Designing a nanobody against a tyrosine-type recombinase/integrase

The site on this Iocasia fonsfrigidae tyrosine-type recombinase/integrase poses a chemical problem: its largely helical surface mixes hydrophobic side chains with charged and polar ones. A binder must cover the former without burying the latter unpaired. All structures and binding effects described here are predicted by computation, and none has been measured.

Target sequence: MFCVNKKLGLRYYSLNEIKKVIQITQNLKHKTILVFIYSSGLRVSEVVKIKMNHIDIERKMLRVPQGKGKKDRYTILSDTALLYLRAYRSKYKIYEWLFPGRGEKHLSVRSVQKIFKKAVSKGI

Starting nanobody: QVQLQESGGGLVQAGGSLRLSCAASGSSGSFDSMGWYRQAPGKQREFVAISVARLTAYAGSVKGRFTISRDNAKNTVYLQMNSLEPEDTAVYYCNVWRGWTEYWGQGTQVTVSA

Backbone model:
Amino acid sequence: MFCVNKKLGLRYYSLNEIKKVIQITQNLKHKTILVFIYSSGLRVSEVVKIKMNHIDIERKMLRVPQGKGKKDRYTILSDTALLYLRAYRSKYKIYEWLFPGRGEKHLSVRSVQKIFKKAVSKGI
Amino acid sequence: QVQLQESGGGLVQAGGSLRLSCAASGSSGSFDSMGWYRQAPGKQREFVAISVARLTAYAGSVKGRFTISRDNAKNTVYLQMNSLEPEDTAVYYCNVWRGWTEYWGQGTQVTVSA
């Protein structure tokens, strides 16, 4: 079951409905974020904190740091996620944060919530 | 030393078709990703199509008109472009990946006249 922040409401949508939201999203950065959340089972708070060195291309794995004193969890980097990662990386300059926000910071949870709400209003 | 050679560009009237090819040489290894991007004058380079494993994806503006395919034995990727529109006029670039290494072709001009 896909688990997302309650404010986004993603836990109330079927997998097919979420796929439709992804399909109608035109912005490549936004689509890549949604694909990572959906296909890798990430929380919104986790996706915004992905760093480039968390991605193991050869093993198709994503390391998700769990916080101070906790063991990291690992999830699969699906072929769909890899596909969009490739397209995204070819278009955008990426340094530390896979999904950068303002300045040297990562993208905010609020920004991701806005991306999802906009896509839902267009396709559901 | 990976080298990409694009071909198949040219001038075509609106509604016409072109088939782009891009052959990768200088490596015995396979690529996990092959794709196409385009750049119109004064605009940013934009995604067109990509092939990863058995999956493909297209930009919304070309979906249904363009088809990406690849021949892994020849390390070659193709873009079949049908129902061309003047808005498709651009330099088309081939892009391939292996691991974290990205390679770009020099580009081929596609011009679609009204």

Numbering is sequential along each chain, with no antibody scheme. Replacements are always in the binder, whose variable loops are CDR1, CDR2 and CDR3. Each design is compared with its parent, the best design so far.

1. Problem: What does S33V/L55G/W100D/E102D do? Binder S33 grazes target R86, L55 rests on target D79 and T80, W100 covers target M52, I55, I57 and L85, and E102 hydrogen-bonds to target S90. Solution: The design ranks far worse, with no reliable pose. Facing a hydrophobic patch with aspartate is plausibly costly, though the other replacements may contribute.

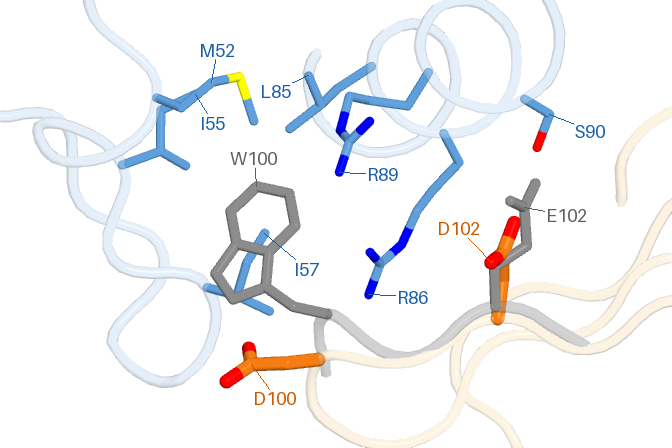
W100D/E102D on the parent's pose near target M52, I55, I57 and S90, with old side chains gray, new ones orange and target residues blue. Dashes in these pictures mark polar contacts in a single prediction; some don't hold up in repeat predictions, and the text doesn't count them.

2. Problem: In CDR3, the G99 backbone hydrogen-bonds to target R86. How does G99S fare? Solution: It ranks far lower, and its placement is uncertain. Glycine may permit a backbone shape or close approach that a side chain prevents.

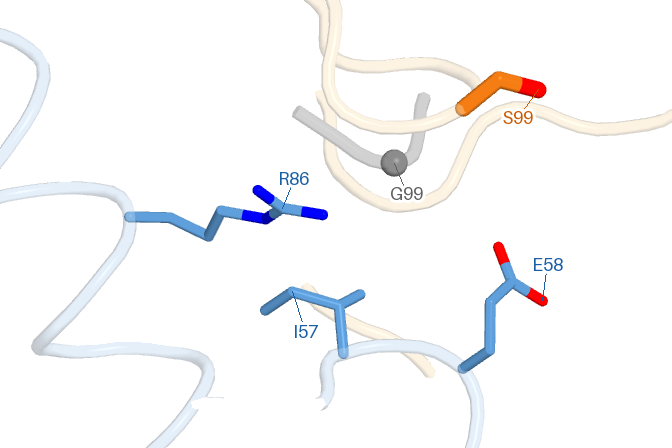
G99S on the parent's pose, beside target I57, E58 and R86.

3. Problem: What about S33D/A53F/L55M/W97Q? Binder S33 and A53 graze target R86 and D79 respectively, and L55 meets target D79 and T80. Binder W97 lies against target R86 and R89 and hydrogen-bonds to S90. Solution: The predicted effect is strongly negative. No dependable pose emerges, and with all three loops altered, the cause is unclear.

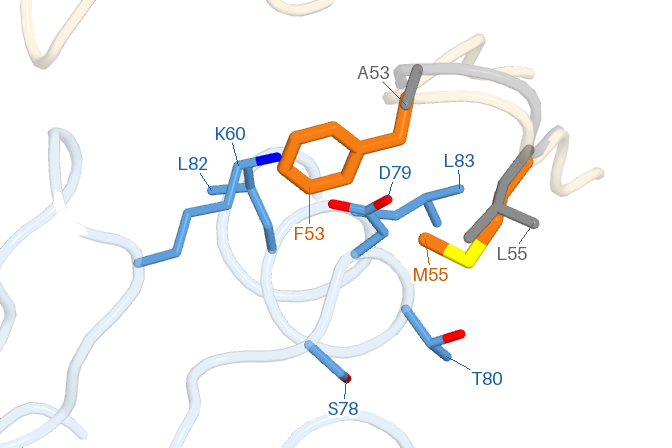
A53F/L55M on the parent's pose, near target D79, T80 and L83.

4. Problem: In CDR2, A53 lightly touches target D79. What follows from A53S? Solution: The design ranks better and becomes the parent. Serine also only brushes D79. A hydroxyl may suit this acidic neighbour, but the contacts do not explain the gain.

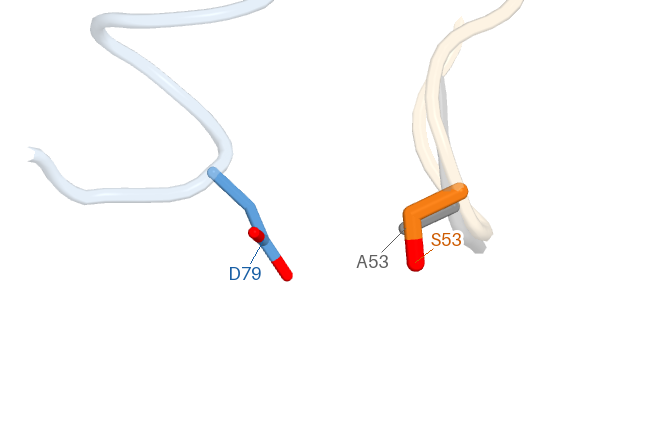
A53S beside target D79.

5. Problem: Binder S53 brushes target D79, and the G99 backbone bonds to target R86. How does S53F/G99L compare? Solution: It ranks far worse, lacking a credible pose. This fits a need for glycine at 99, although the bulky phenylalanine could also interfere.

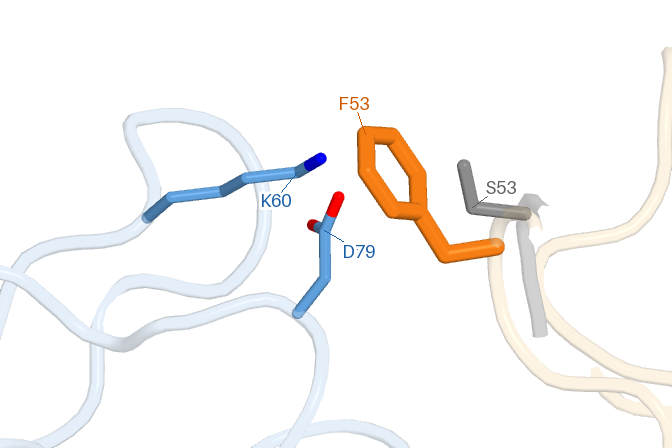
S53F on the parent's pose, near target K60 and D79.

6. Problem: What happens with S33R/I50S/L55V/A57T? Binder S33 and I50 contact target R86, I50 and A57 meet target L83, and L55 rests on target D79 and T80. Solution: The combination is expected to hurt greatly, and no pose is trustworthy. Arginine may repel target R86, while serine would give target L83 less hydrophobic cover.

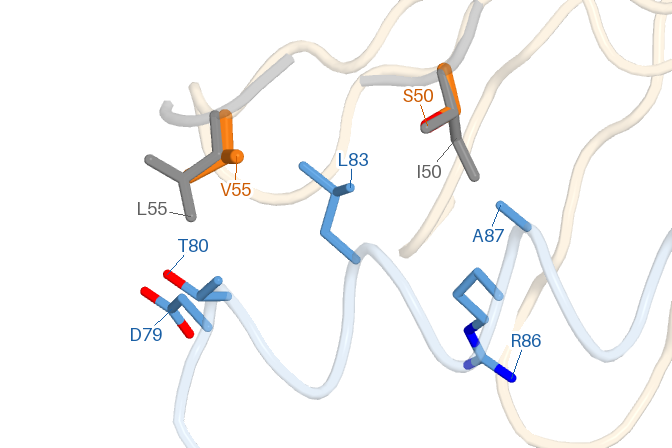
I50S/L55V on the parent's pose, with target D79, T80, L83 and R86.

7. Problem: Binder W97 engages target R86, R89 and S90, while G99 bonds to target R86. What does W97E/G99W bring? Solution: The ranking is far lower, with no settled pose. Both the lost packing at 97 and crowding at 99 are plausible causes.

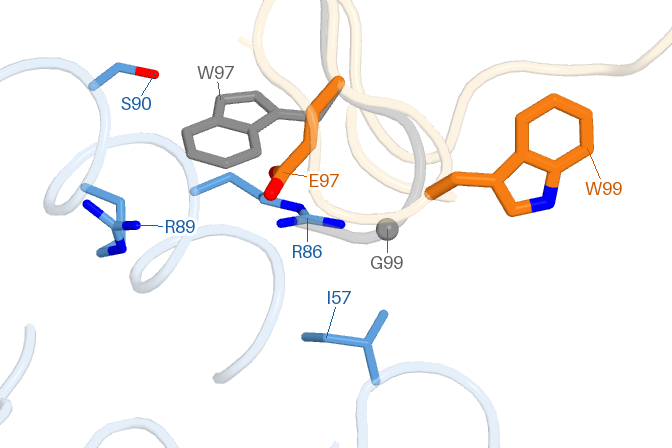
W97E/G99W on the parent's pose, with target I57, R86, R89 and S90.

8. Problem: Binder I50 sits against target L83 and R86, and V52 against target L82 and L83. How does I50A/V52L fare? Solution: It ranks far worse and cannot be placed reliably. Both positions remain nonpolar, which suggests that size and shape matter here.

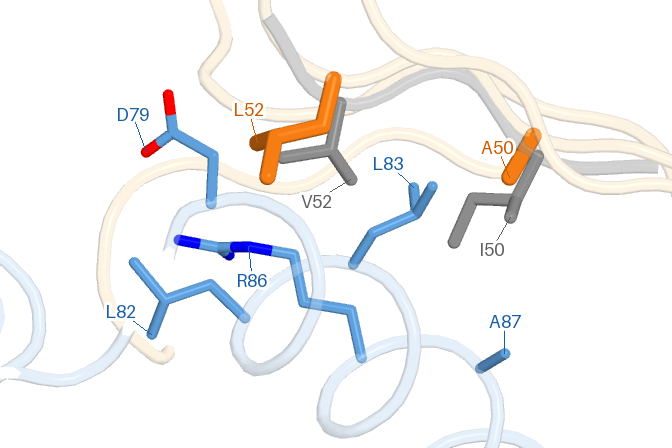
I50A/V52L with target L82, L83 and R86.

9. Problem: What is the effect of L55V/W100V? Binder L55 touches target D79 and T80, and W100 covers target M52, I55 and I57. Solution: The design ranks worse. It docks differently, with V55 on target L28, A87 and K91, and V100 on target K19 and Y38. Valine may be too small to anchor CDR3 on the original patch, though neither replacement is tested alone.

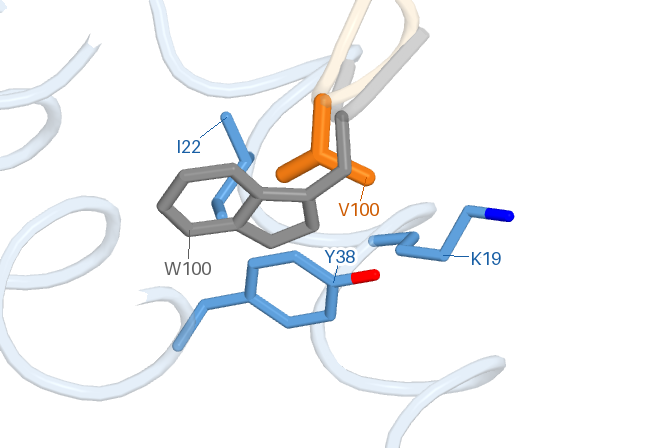
W100V with the old binder laid onto the new pose, near target K19, I22 and Y38.

10. Problem: Binder W97 contacts target R86, R89 and S90, whereas R98 has no consistent partner. What does W97Y/R98K do? Solution: The predicted effect is negative. Y97 keeps only the packing against target R86, and K98 stays unengaged. The narrower reach along the helix, including the lost bond to target S90, may be responsible.

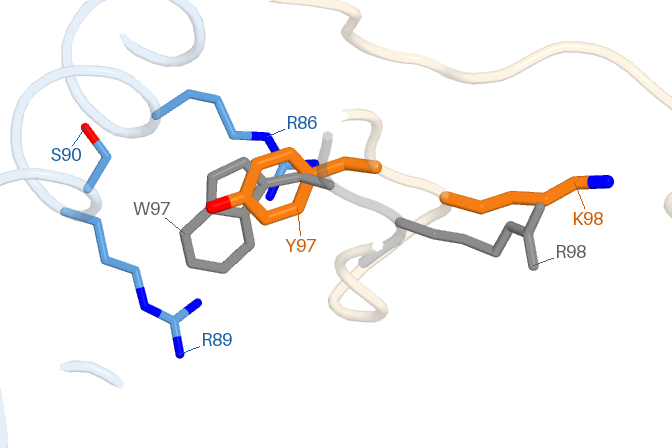
W97Y/R98K with target R86, R89 and S90.

11. Problem: How does S33R/T56Y/A57V/W100I compare? Binder S33 meets target R86, T56 grazes target L83, A57 rests on that same leucine, and W100 covers target M52, I55 and I57. Solution: It ranks far lower, without a convincing pose. Charge repulsion, crowding in CDR2 and a smaller side chain at 100 could each contribute.

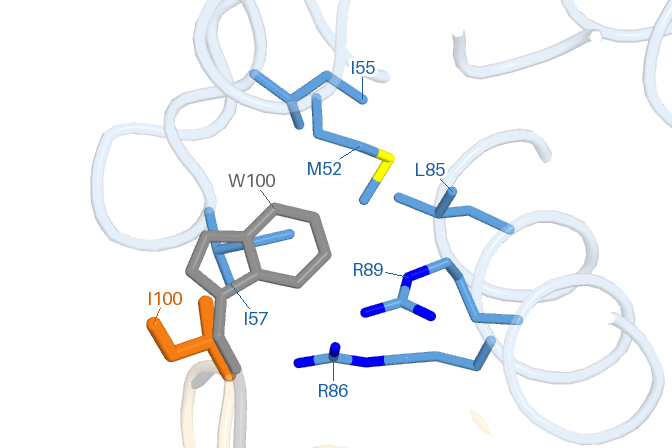
W100I on the parent's pose, with target M52, I55, I57 and L85.

12. Problem: What follows from S28I/W97F/R98K/T101R? Of these binder residues, only W97 has steady contacts, with target R86, R89 and S90. Solution: The set is expected to hurt badly, and its pose is unresolved. Phenylalanine lacks tryptophan's hydrogen-bond donor, but the other replacements might also disturb the loops.

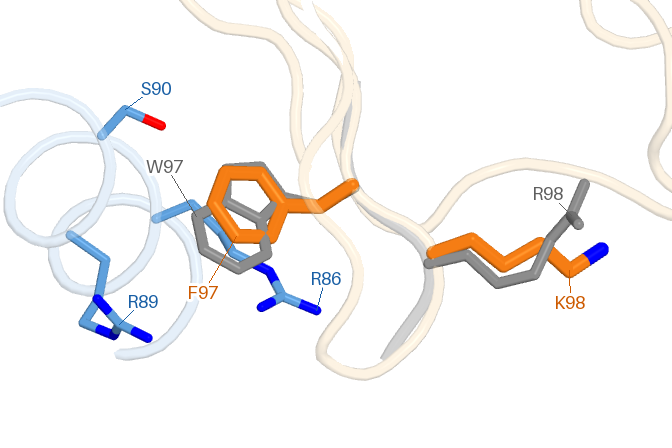
W97F/R98K on the parent's pose, with target R86, R89 and S90.

13. Problem: In CDR2, I50 lies against target L83 and R86, and T56 skims target L83. What about I50F/T56A? Solution: The design ranks far better and is the new parent. F50 spans target L83, R86 and now A87, while A56 still only skims L83. Binder D32 moves its salt bridge from target R86 to R89, S33 gains a hydrogen bond to target R86, and Y37 and A57 lose some packing. The ring probably covers the helix more fully, though its contribution is not separated from that of T56A.

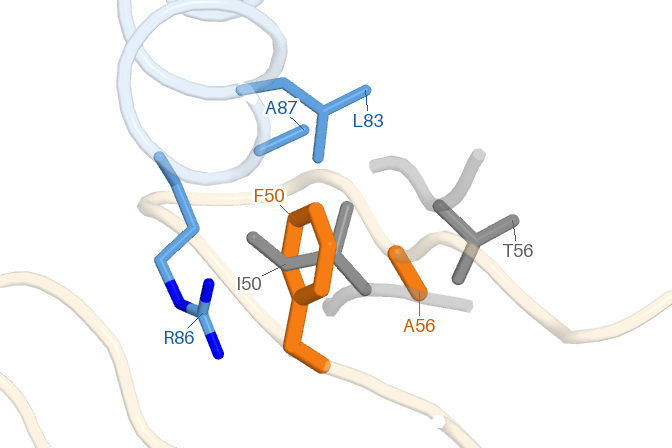
I50F/T56A with target L83, R86 and A87.

14. Problem: What does S30P/L55V/W97Q/T101D do? Binder L55 now touches target D79 and L83, and W97 lies on target R86, R89 and S90. Binder S30 and T101 have no steady partners. Solution: The design ranks higher, and all four replacements carry forward. In a shifted pose, Q97 hydrogen-bonds to target S90 and to the side chain and backbone of R86. V55 keeps leucine's partners, while P30 and D101 remain unengaged. Binder D32 returns to target R86, and framework Y37 bonds to the backbone of target A87. This polar network may explain the gain. L55V and W97Q both appear in earlier, lower-ranking designs, so context seems to matter.

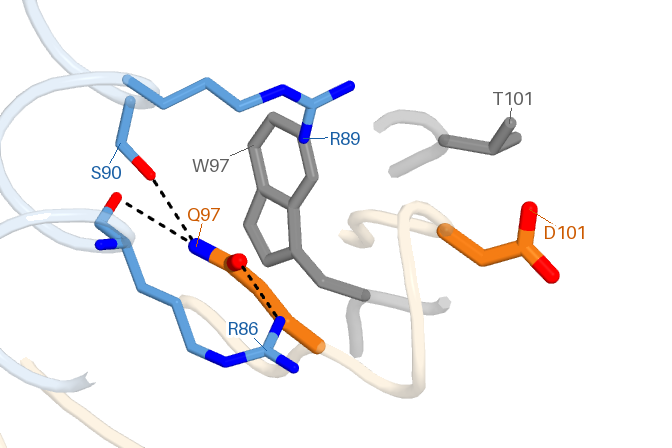
W97Q/T101D with target R86, R89 and S90.

15. Problem: Binder F50 covers target L83, R86 and A87, and Q97 bonds to target R86 and S90. How does F50K/Q97G fare? Solution: The predicted effect is sharply negative, leaving no reliable pose. Lysine would bring positive charge near target R86, and glycine cannot supply glutamine's side-chain bonds, so either may be responsible.

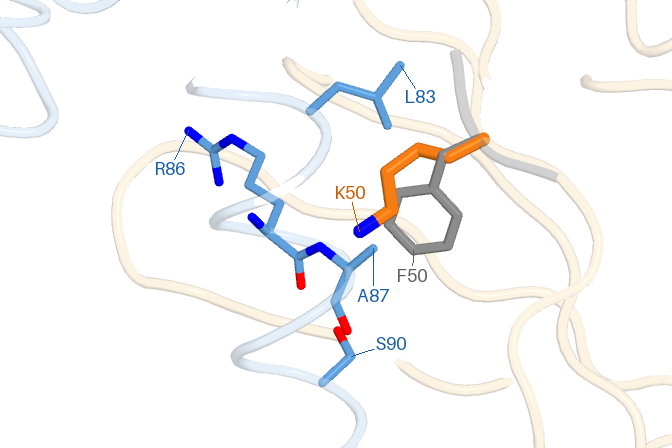
F50K on the parent's pose, with target L83, R86, A87 and S90.

16. Problem: What happens with S33R/S53G/A56R/A57V? Binder S33 and A56 graze target R86 and L83 respectively, S53 now hydrogen-bonds to target D79, and A57 sits against target L83 and Y84. Solution: The design ranks far worse, and its placement is unclear. Possible causes include the lost hydroxyl and the added bulk and positive charge beside an arginine-bearing helix.

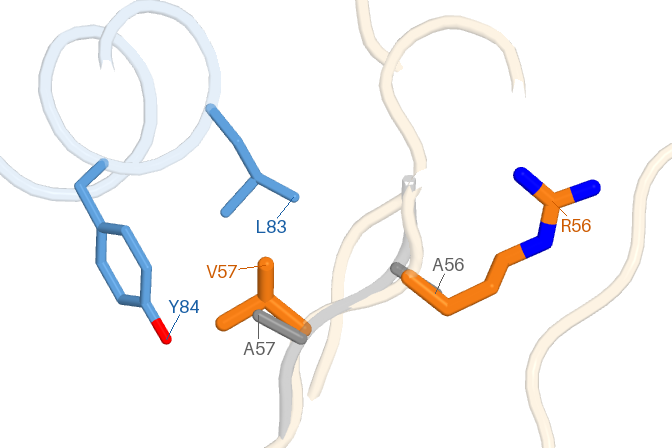
A56R/A57V on the parent's pose, with target L83 and Y84.

17. Problem: Binder V55 contacts target D79 and L83, and A57 contacts target L83 and Y84. What does V55L/A57S bring? Solution: It ranks far lower, with no dependable pose. Earlier parents carry leucine at 55, which casts suspicion on a polar serine at 57, although leucine may no longer fit the shifted pose.

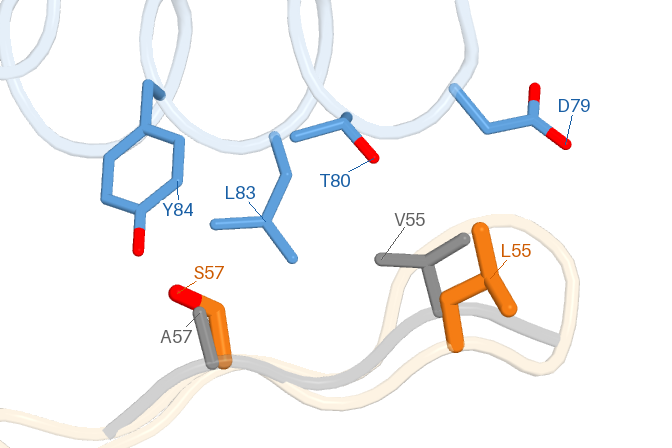
V55L/A57S on the parent's pose, with target D79, T80, L83 and Y84.

The best overall is design 14, which carries S30P/I50F/A53S/L55V/T56A/W97Q/T101D. It ranks far better than the start, and its interface is predicted with confidence.

Final sequence: QVQLQESGGGLVQAGGSLRLSCAASGSSGPFDSMGWYRQAPGKQREFVAFSVSRVAAYAGSVKGRFTISRDNAKNTVYLQMNSLEPEDTAVYYCNVQRGWDEYWGQGTQVTVSA

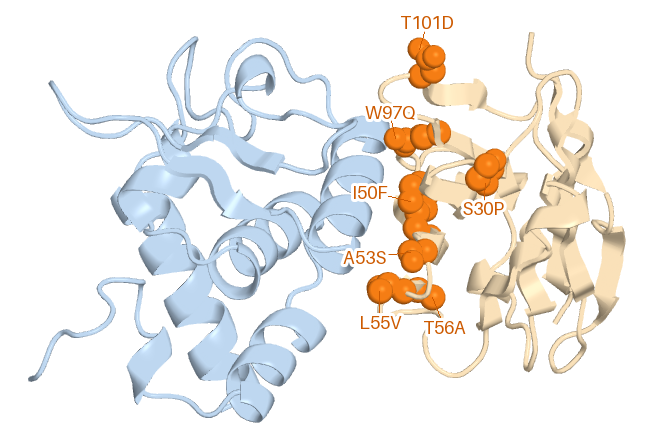
The whole final complex, with the target pale blue, the binder pale orange and side chains that differ from the start as orange spheres.

What does this target want from a binder? The predictions favor well-fitted hydrophobic cover around target L83: an aromatic ring at binder position 50, compact valines at 52 and 55, and alanine at 57. They also favor keeping the large W100 over target M52, I55, I57 and L85.

Target R86 is the polar centre of the modelled interface, paired with the binder's acidic D32, the Q97 amide and the G99 backbone. Binder Q97 and E102 hydrogen-bond to target S90, and the small S53 hydroxyl bonds to target D79.

The predictions disfavor replacing G99. Less certainly, because those replacements come in groups, they also disfavor shrinking W100, placing small or charged residues at 50, enlarging A57 and putting arginine at 33.